# Editing a nanobody against a Flavobacteriaceae DUF4142 protein

The starting design is a nanobody (VHH) that sits against a helical surface of its target, a DUF4142 domain-containing protein from Flavobacteriaceae. Every complex described here is a computer model, and every outcome is a prediction drawn from such models rather than a measurement.

Target sequence: MKTNYLLLIVGVLLIGCNKPAENQKKNKTFATKKEQIKPEDVFTNKLISNIEYQVEAFKIGYEKSSNPELKNYLNTNLPKLQKLLSDYKSAAIAQKVEIKTMTEEHQKDLYKLTMADIKGFDKIFVLYYKDFLNKTIEDITSNSVENESFNTLKNNYGNILYEQKLYFDVL

Starting nanobody: EVQLVESGGGLVQPGGSLTLSCAASGFSVSSYINAWYRQAPGKKRELVAYILVDGETRYMKSVKGRFTISRDNAKNSVYLQMNSLRAEDTAVYYCAALELTVLVWYWGQGTLVTVSS

Computed backbone of the complex, before any changes:
């Protein structure tokens, strides 16, 4: 587990890959791409990172929770997140969007869940996950997406997020 | 225009029953997530029960086994059957619907339920 920090930190240090894409079509095409990083691509990668976090959080929650109802919910609903993640990654590949590694923030949050004491785990998990849901729903509702494939996926993600929010609000 | 209109609230004794109704117009209840919320005086509004598009239902712990949410597509209505009512169930009850394609909640005006001897 701890070695994953170092690998992910290296991924963060690839900021040079954020060179703005610029029109290579001045007089002729060549790279000055540093490039315009399209805001929509940044948002797409944020959502992929969110879903990767959720997949891993559900796995951790299933393993560590002492609440049978919660364990069953996490196990039953994990495939929905996995399918959505796969569909997002497939769409990103089809649209030639470079998929980034999970954000450092999400990696740190997963580490906190992994290291949480079993006796207090369920309370911490529910608290952190509800906070994640509320922030993510706000992001989804505050951002528009023009690409039709990504907009469809964003709407599907929103549906899953709201269903989860309803579940955790009555838990 | 989307509208939700609650009815069926009133004064009831502890242990009694009420059925709340929510008549929807401007959309089909079968295409939305439908929910009942309640707000007691001086408290935050809380989710009581919901029904998903596929028909799955869930309830807050304090009402589970006593309340039933249902949907009648032919009447374009959502219901909350409340049995074994307790004083702590006293609140204004709100019907709500979530439009999944735009992620927007629609709310009714609320109907008052008072549980008192």
């Amino acid at each position: 587990m701890k070695t994953n920090y170092l690998l992910l930190i290296v991924g963060v240090l690839l900021i040079g890959c954020n060179k703005p894409a610029e029109n290579q079509k001045k007089n002729k095409t060549f790279a000055t791409k540093k490039e315009q990083i399209k805001p929509e691509d940044v948002f797409t990668n944020k959502l992929i990172s969110n879903i990767e976090y959720q997949v891993e959080a559900f796995k951790i929650g299933y393993e560590k929770s002492s609440n049978p109802e919660l364990k069953n919910y996490l196990n039953t609903n994990l495939p929905k997140l996995q399918k959505l993640l796969s569909d997002y990654k497939s769409a990103a590949i089809a649209q030639k969007v470079e998929i980034k590694t999970m954000t450092e923030e999400h990696q740190k949050d997963l580490y906190k869940l992994t290291m949480a004491d079993i006796k207090g785990f369920d309370k911490i998990f529910v608290l952190y996950y509800k906070d994640f849901l509320n922030k993510t729903i706000e992001d989804i509702t505050s951002n528009s997406v023009e690409n039709e494939s990504f907009n469809t996926l964003k709407n599907n993600y929103g549906n899953i997020l709201y269903e989860q929010k309803l579940y955790f609000d009555v838990l | 225009e989307v509208q939700l209109v609650e009815s069926g609230g009133g004064l009831v004794q502890p242990g009694g029953s009420l059925t709340l109704s929510c008549a929807a117009s401007g959309f089909s209840v079968s295409s939305y997530i439908n929910a009942w919320y309640r707000q007691a005086p001086g408290k935050k509004r809380e989710l009581v029960a919901y029904i998903l598009v596929d028909g799955e239902t869930r309830y807050m712990k304090s009402v589970k086994g006593r309340f039933t949410i249902s949907r009648d597509n032919a009447k374009n209505s959502v219901y909350l059957q409340m049995n074994s009512l307790r004083a702590e169930d006293t609140a204004v009850y709100y019907c709500a619907a979530l439009e999944l394609t735009v992620l927007v909640w629609y709310w009714g005006q609320g109907t008052l339920v008072t549980v008192s001897s």

Residues are numbered sequentially along each chain, not by an antibody scheme. Target L166 lies among the binder's I33 in CDR1, L47 in the framework, Y50 in CDR2 and W105 in CDR3. Binder L47, Y50 and M60 cover target V170. Binder Y50 and R58 rest against target Y167, with Y50 also hydrogen-bonding to its backbone, while binder L52 meets target E163. In CDR3, L98, L103 and W105 gather around target Y162, L100 contacts target N159, and L103 also reaches target T141 and G158. This design is the current lead until a variant outranks it.

1. L52→K, in CDR2, ranks better than the starting design. The leucine lies against target E163, whereas the lysine only grazes it. A positive side chain plausibly suits this acidic neighbour better than a hydrocarbon does, even without a salt bridge between them. In the new model, binder R58 also pairs with target E69. This variant becomes the current lead.

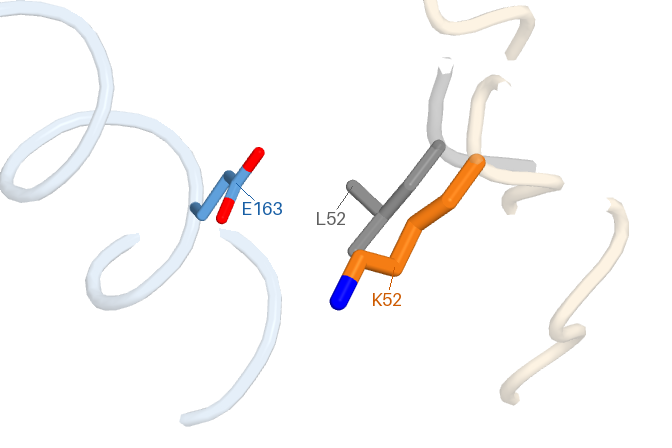
L52→K beside target E163, with the old side chain in gray, the new one in orange and the target in blue. The close-ups each come from a single predicted structure, whose polar contacts are dashed; the text follows the consensus of the predictions, so the two can differ.

2. L100→E, in CDR3, is predicted to diminish binding sharply. Leucine rests on target N159, but with glutamate the nanobody cannot be placed reliably. The likely costs are a lost nonpolar contact and a negative charge brought near target E163. The current lead keeps L100.

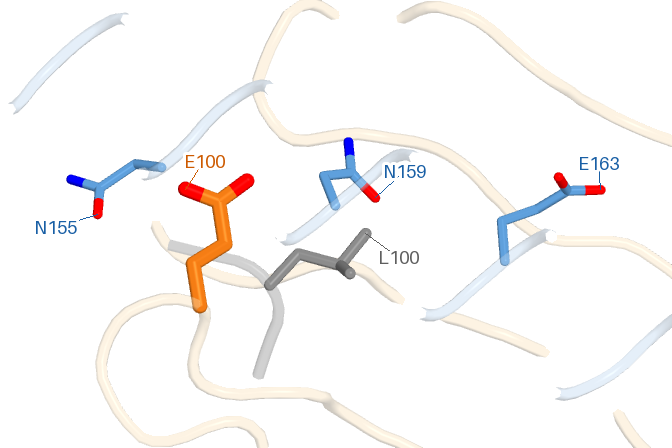
L100→E with target N155, N159 and E163.

3. R58→V/Y59→V, both in CDR2, ranks far worse. In the current lead, R58 forms a salt bridge with target E69 and lies along target Y167 and V170, while Y59 only brushes V170. The variant has no dependable pose. Valine offers neither the charge nor the reach of arginine, although this pair cannot show how much each edit matters.

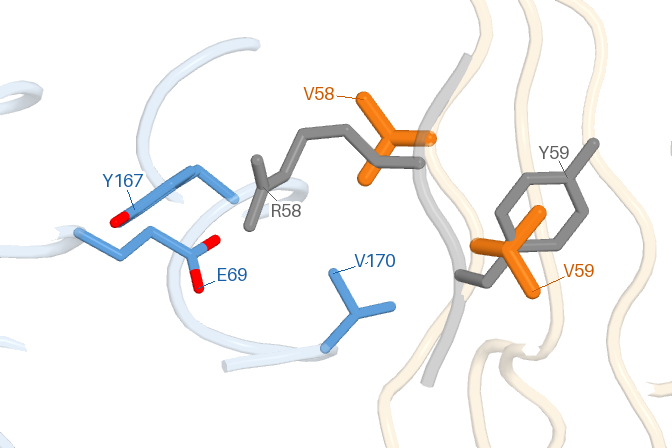
R58→V/Y59→V laid onto the earlier design's pose, with target E69, Y167 and V170.

4. R58→I alone brings a large predicted loss. The model no longer settles on a clear binding position, so replacing the arginine is damaging even with binder Y59 intact. Isoleucine could in principle cover target Y167 and V170, but it cannot pair with target E69. Hydrophobicity alone seems insufficient here.

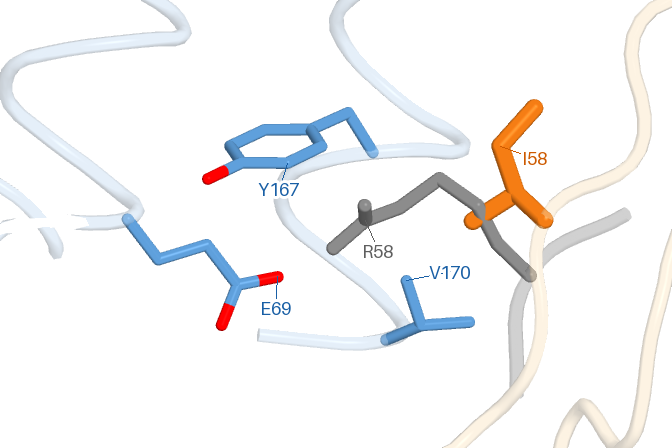
R58→I with target E69, Y167 and V170.

5. K52→L/E56→I, in CDR2, is inferior by the score. The lysine's light touch on target E163 disappears, and position 56 makes no consistent target contact before or after. The salt bridge from binder R58 to target E69 is also lost, which suggests that edits can act through a nearby residue. Neither edit is kept.

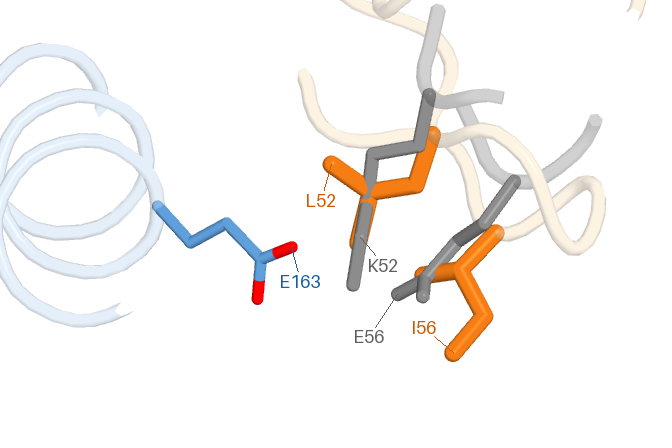
K52→L/E56→I with target E163.

6. With Y32→F/E99→D, in CDR1 and CDR3 respectively, the modelled interface improves. One edit removes a hydroxyl and the other shortens an acidic side chain, yet neither position engages the target steadily in either form. Elsewhere, binder K52 gains a salt bridge with target E163. The loops may have adjusted subtly, but the contacts do not reveal how, or which edit is responsible. Both pass into the current lead.

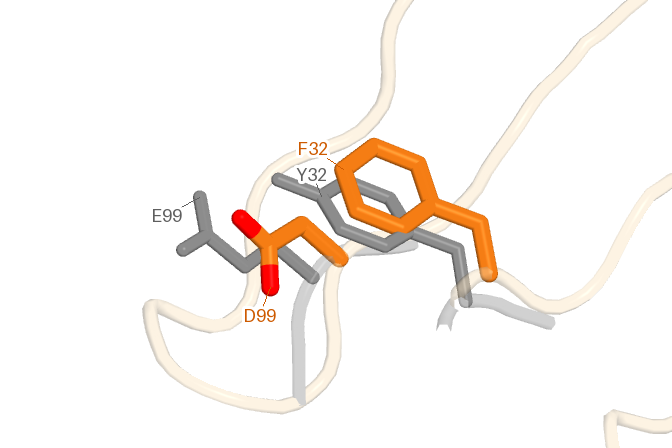
Y32→F/E99→D, with no target residue close enough to be drawn.

7. R58→K ranks far worse than the current lead. Lysine keeps the positive charge but does not reproduce the salt bridge with target E69. It only skims target Y167 and V170, and the nanobody shifts position. Arginine's longer reach and flat guanidinium group probably allow it to pair and pack at once, so R58 stays.

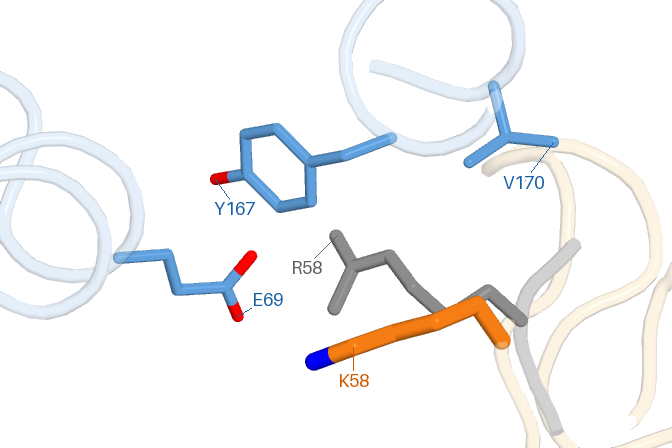
R58→K with target E69, Y167 and V170.

8. K52→E/L103→F, spanning CDR2 and CDR3, is predicted to diminish binding greatly. Beforehand, K52 lies against target E163 and forms a salt bridge with it, while L103 covers target G158 and Y162. Afterwards, no trustworthy pose emerges. Repulsion between the glutamates is a likely cause, and the bulkier phenylalanine may also fit poorly, but their effects cannot be separated.

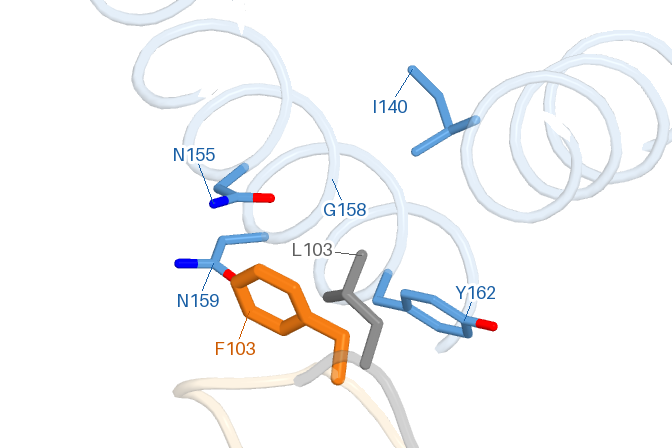
L103→F laid onto the earlier design's pose, with target I140, N155, G158, N159 and Y162.

9. K52→L on its own is far inferior by the score. Restoring the original leucine removes the charge that pairs with target E163, and the nanobody's placement becomes uncertain. With no accompanying edit, this result supports the idea that the current lead relies on that charge pair.

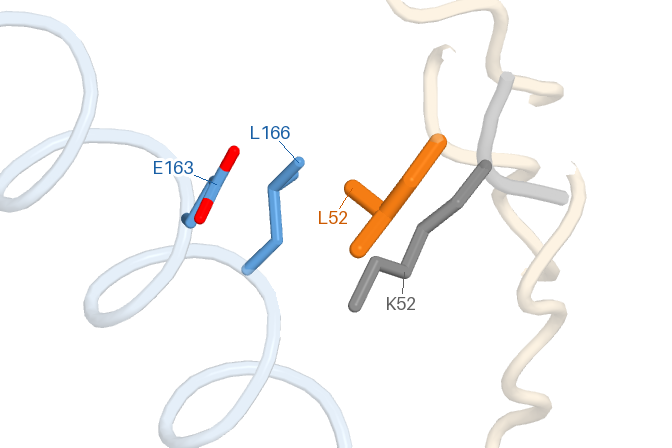
K52→L with target E163 and L166.

10. With Y50→E, in CDR2, the modelled interface deteriorates severely. Tyrosine spans target L166 and V170 and hydrogen-bonds to the backbone of target Y167. The glutamate variant finds no convincing pose, probably because a carboxylate is costly to bury against nonpolar side chains and cannot replace the ring's broad surface.

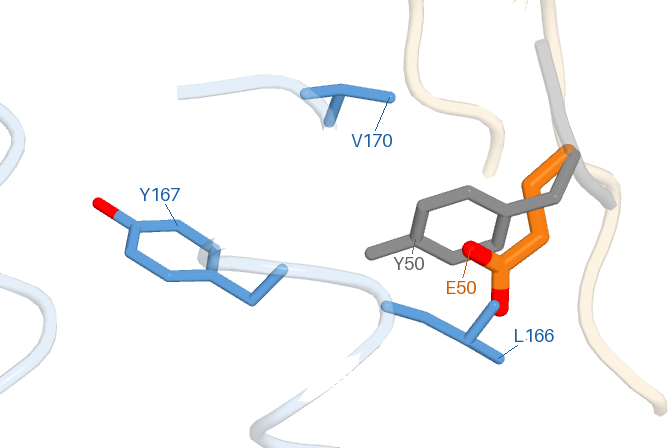
Y50→E laid onto the earlier design's pose, with target L166, Y167 and V170.

11. K52→L/E56→T gives a large predicted loss. Leucine still touches target E163, but the salt bridge is gone, and position 56 again has no stable target partner. Binder Y50 gains packing against target Y167, while binder L47 loses its contact with target D169. As with K52→L alone, the missing charge is the likeliest explanation, and the current lead is unchanged.

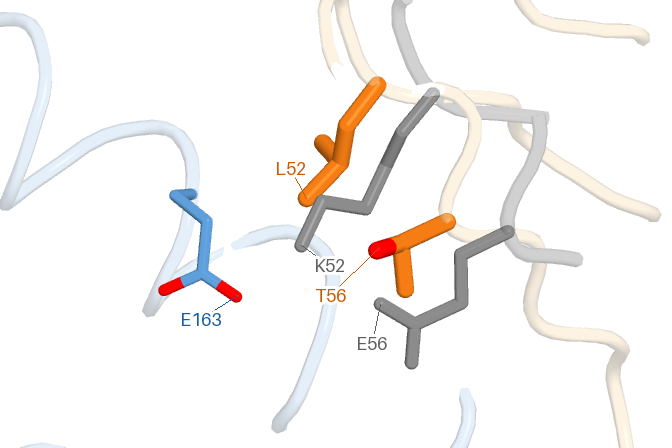
K52→L/E56→T with target E163.

12. Y50→A ranks far worse. Alanine lacks the ring that covers target L166 and V170 and the hydroxyl suited to bonding with the backbone of target Y167, and the complex cannot be modelled with confidence. Since alanine adds no charge, the two edits at this position together suggest that losing the tyrosine is itself costly.

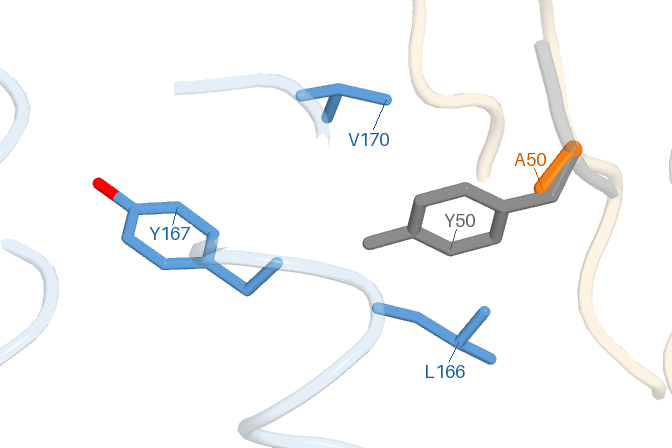
Y50→A laid onto the earlier design's pose, with target L166, Y167 and V170.

13. L103→H, in CDR3, is predicted to boost binding. Histidine preserves the leucine's contacts with target G158 and Y162 and extends the packing to target N155. It also hydrogen-bonds to the backbones of target N155 and N159 and to the N159 side chain. A compact ring with polar nitrogens appears well matched to a patch that is partly aromatic and partly polar. The edit joins the current lead.

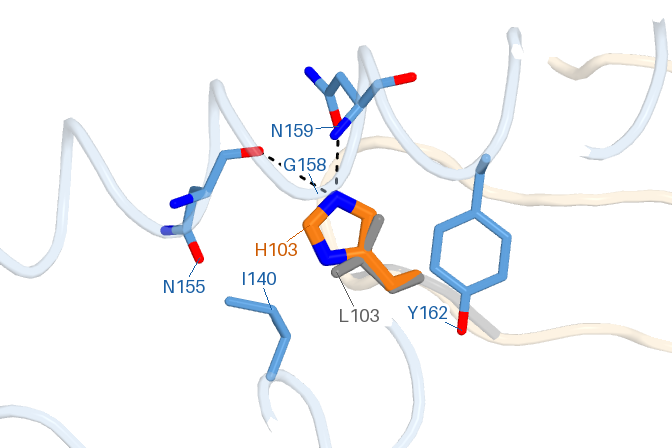
L103→H with target I140, N155, G158, N159 and Y162.

14. K52→E is far inferior to the current lead by the score. The salt bridge with target E163 vanishes, the glutamate finds no lasting contact, and binder R58 loses its bridge to target E69 as well. Like charges presumably repel and unsettle this part of CDR2. K52 is retained.

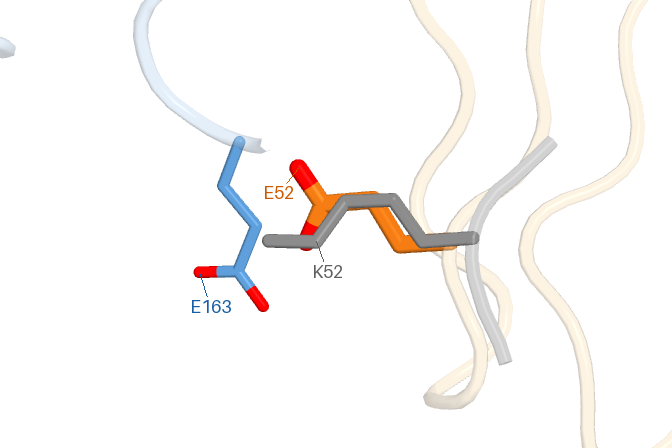
K52→E with target E163.

15. With L100→T, the modelled interface deteriorates markedly. Leucine lies across target N159 and E163, whereas threonine makes only glancing contact with N159. Taken with L100→E, this suggests that the position needs a sizeable nonpolar side chain, since even polar target residues offer carbon atoms to pack against. L100 stays.

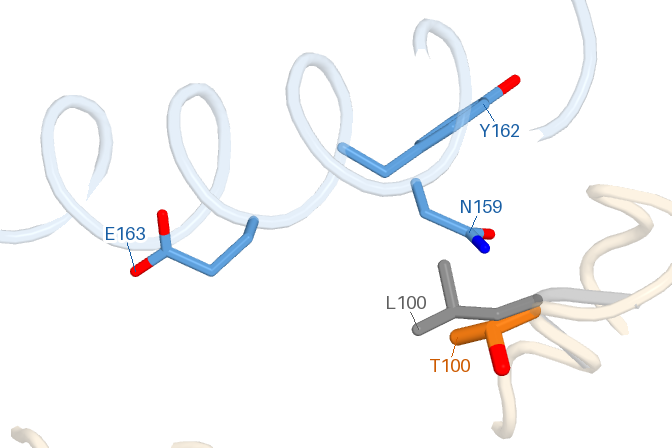
L100→T with target N159, Y162 and E163.

The best design overall is variant 13, which carries Y32→F/L52→K/E99→D/L103→H. It ranks far better than the starting design, and its interface is predicted with moderate confidence.

Final nanobody: EVQLVESGGGLVQPGGSLTLSCAASGFSVSSFINAWYRQAPGKKRELVAYIKVDGETRYMKSVKGRFTISRDNAKNSVYLQMNSLRAEDTAVYYCAALDLTVHVWYWGQGTLVTVSS

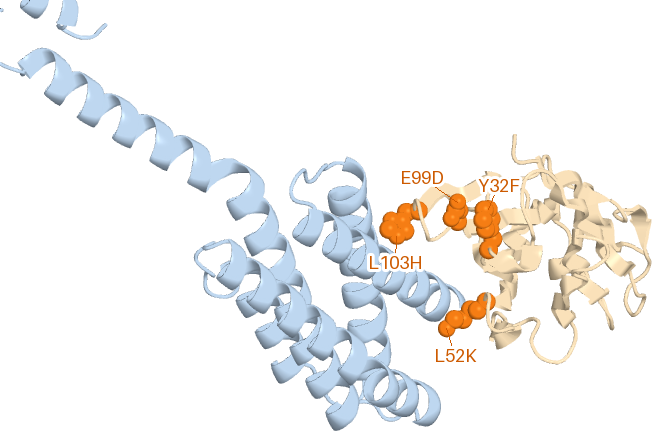
The whole final complex, with the target in pale blue, the binder in pale orange and the side chains that differ from the start as orange spheres.

For this target, the predictions favor a hydrophobic centre flanked by well-matched polar contacts. Binder Y50 supplies an aromatic surface over target L166, Y167 and V170, along with a backbone hydrogen bond. Binder I33, L47, L98 and W105 complete the packing around target Y162, L166 and V170, although no variant tests them. Around that centre, the models prefer lysine at binder position 52 opposite target E163, arginine at 58 to reach target E69, leucine at 100 across target N159 and E163, and histidine at 103 to pack and hydrogen-bond near target N155 and N159. Binder F32 and D99 are favored as a pair, apparently through an indirect effect.

The predictions argue against glutamate at binder positions 50, 52 or 100, against smaller side chains at 50 or 100, and against trading the positive charges at 52 and 58 for hydrophobic residues. At 58, even lysine gives a large predicted loss, so the side chain appears to need arginine's shape as well as its charge.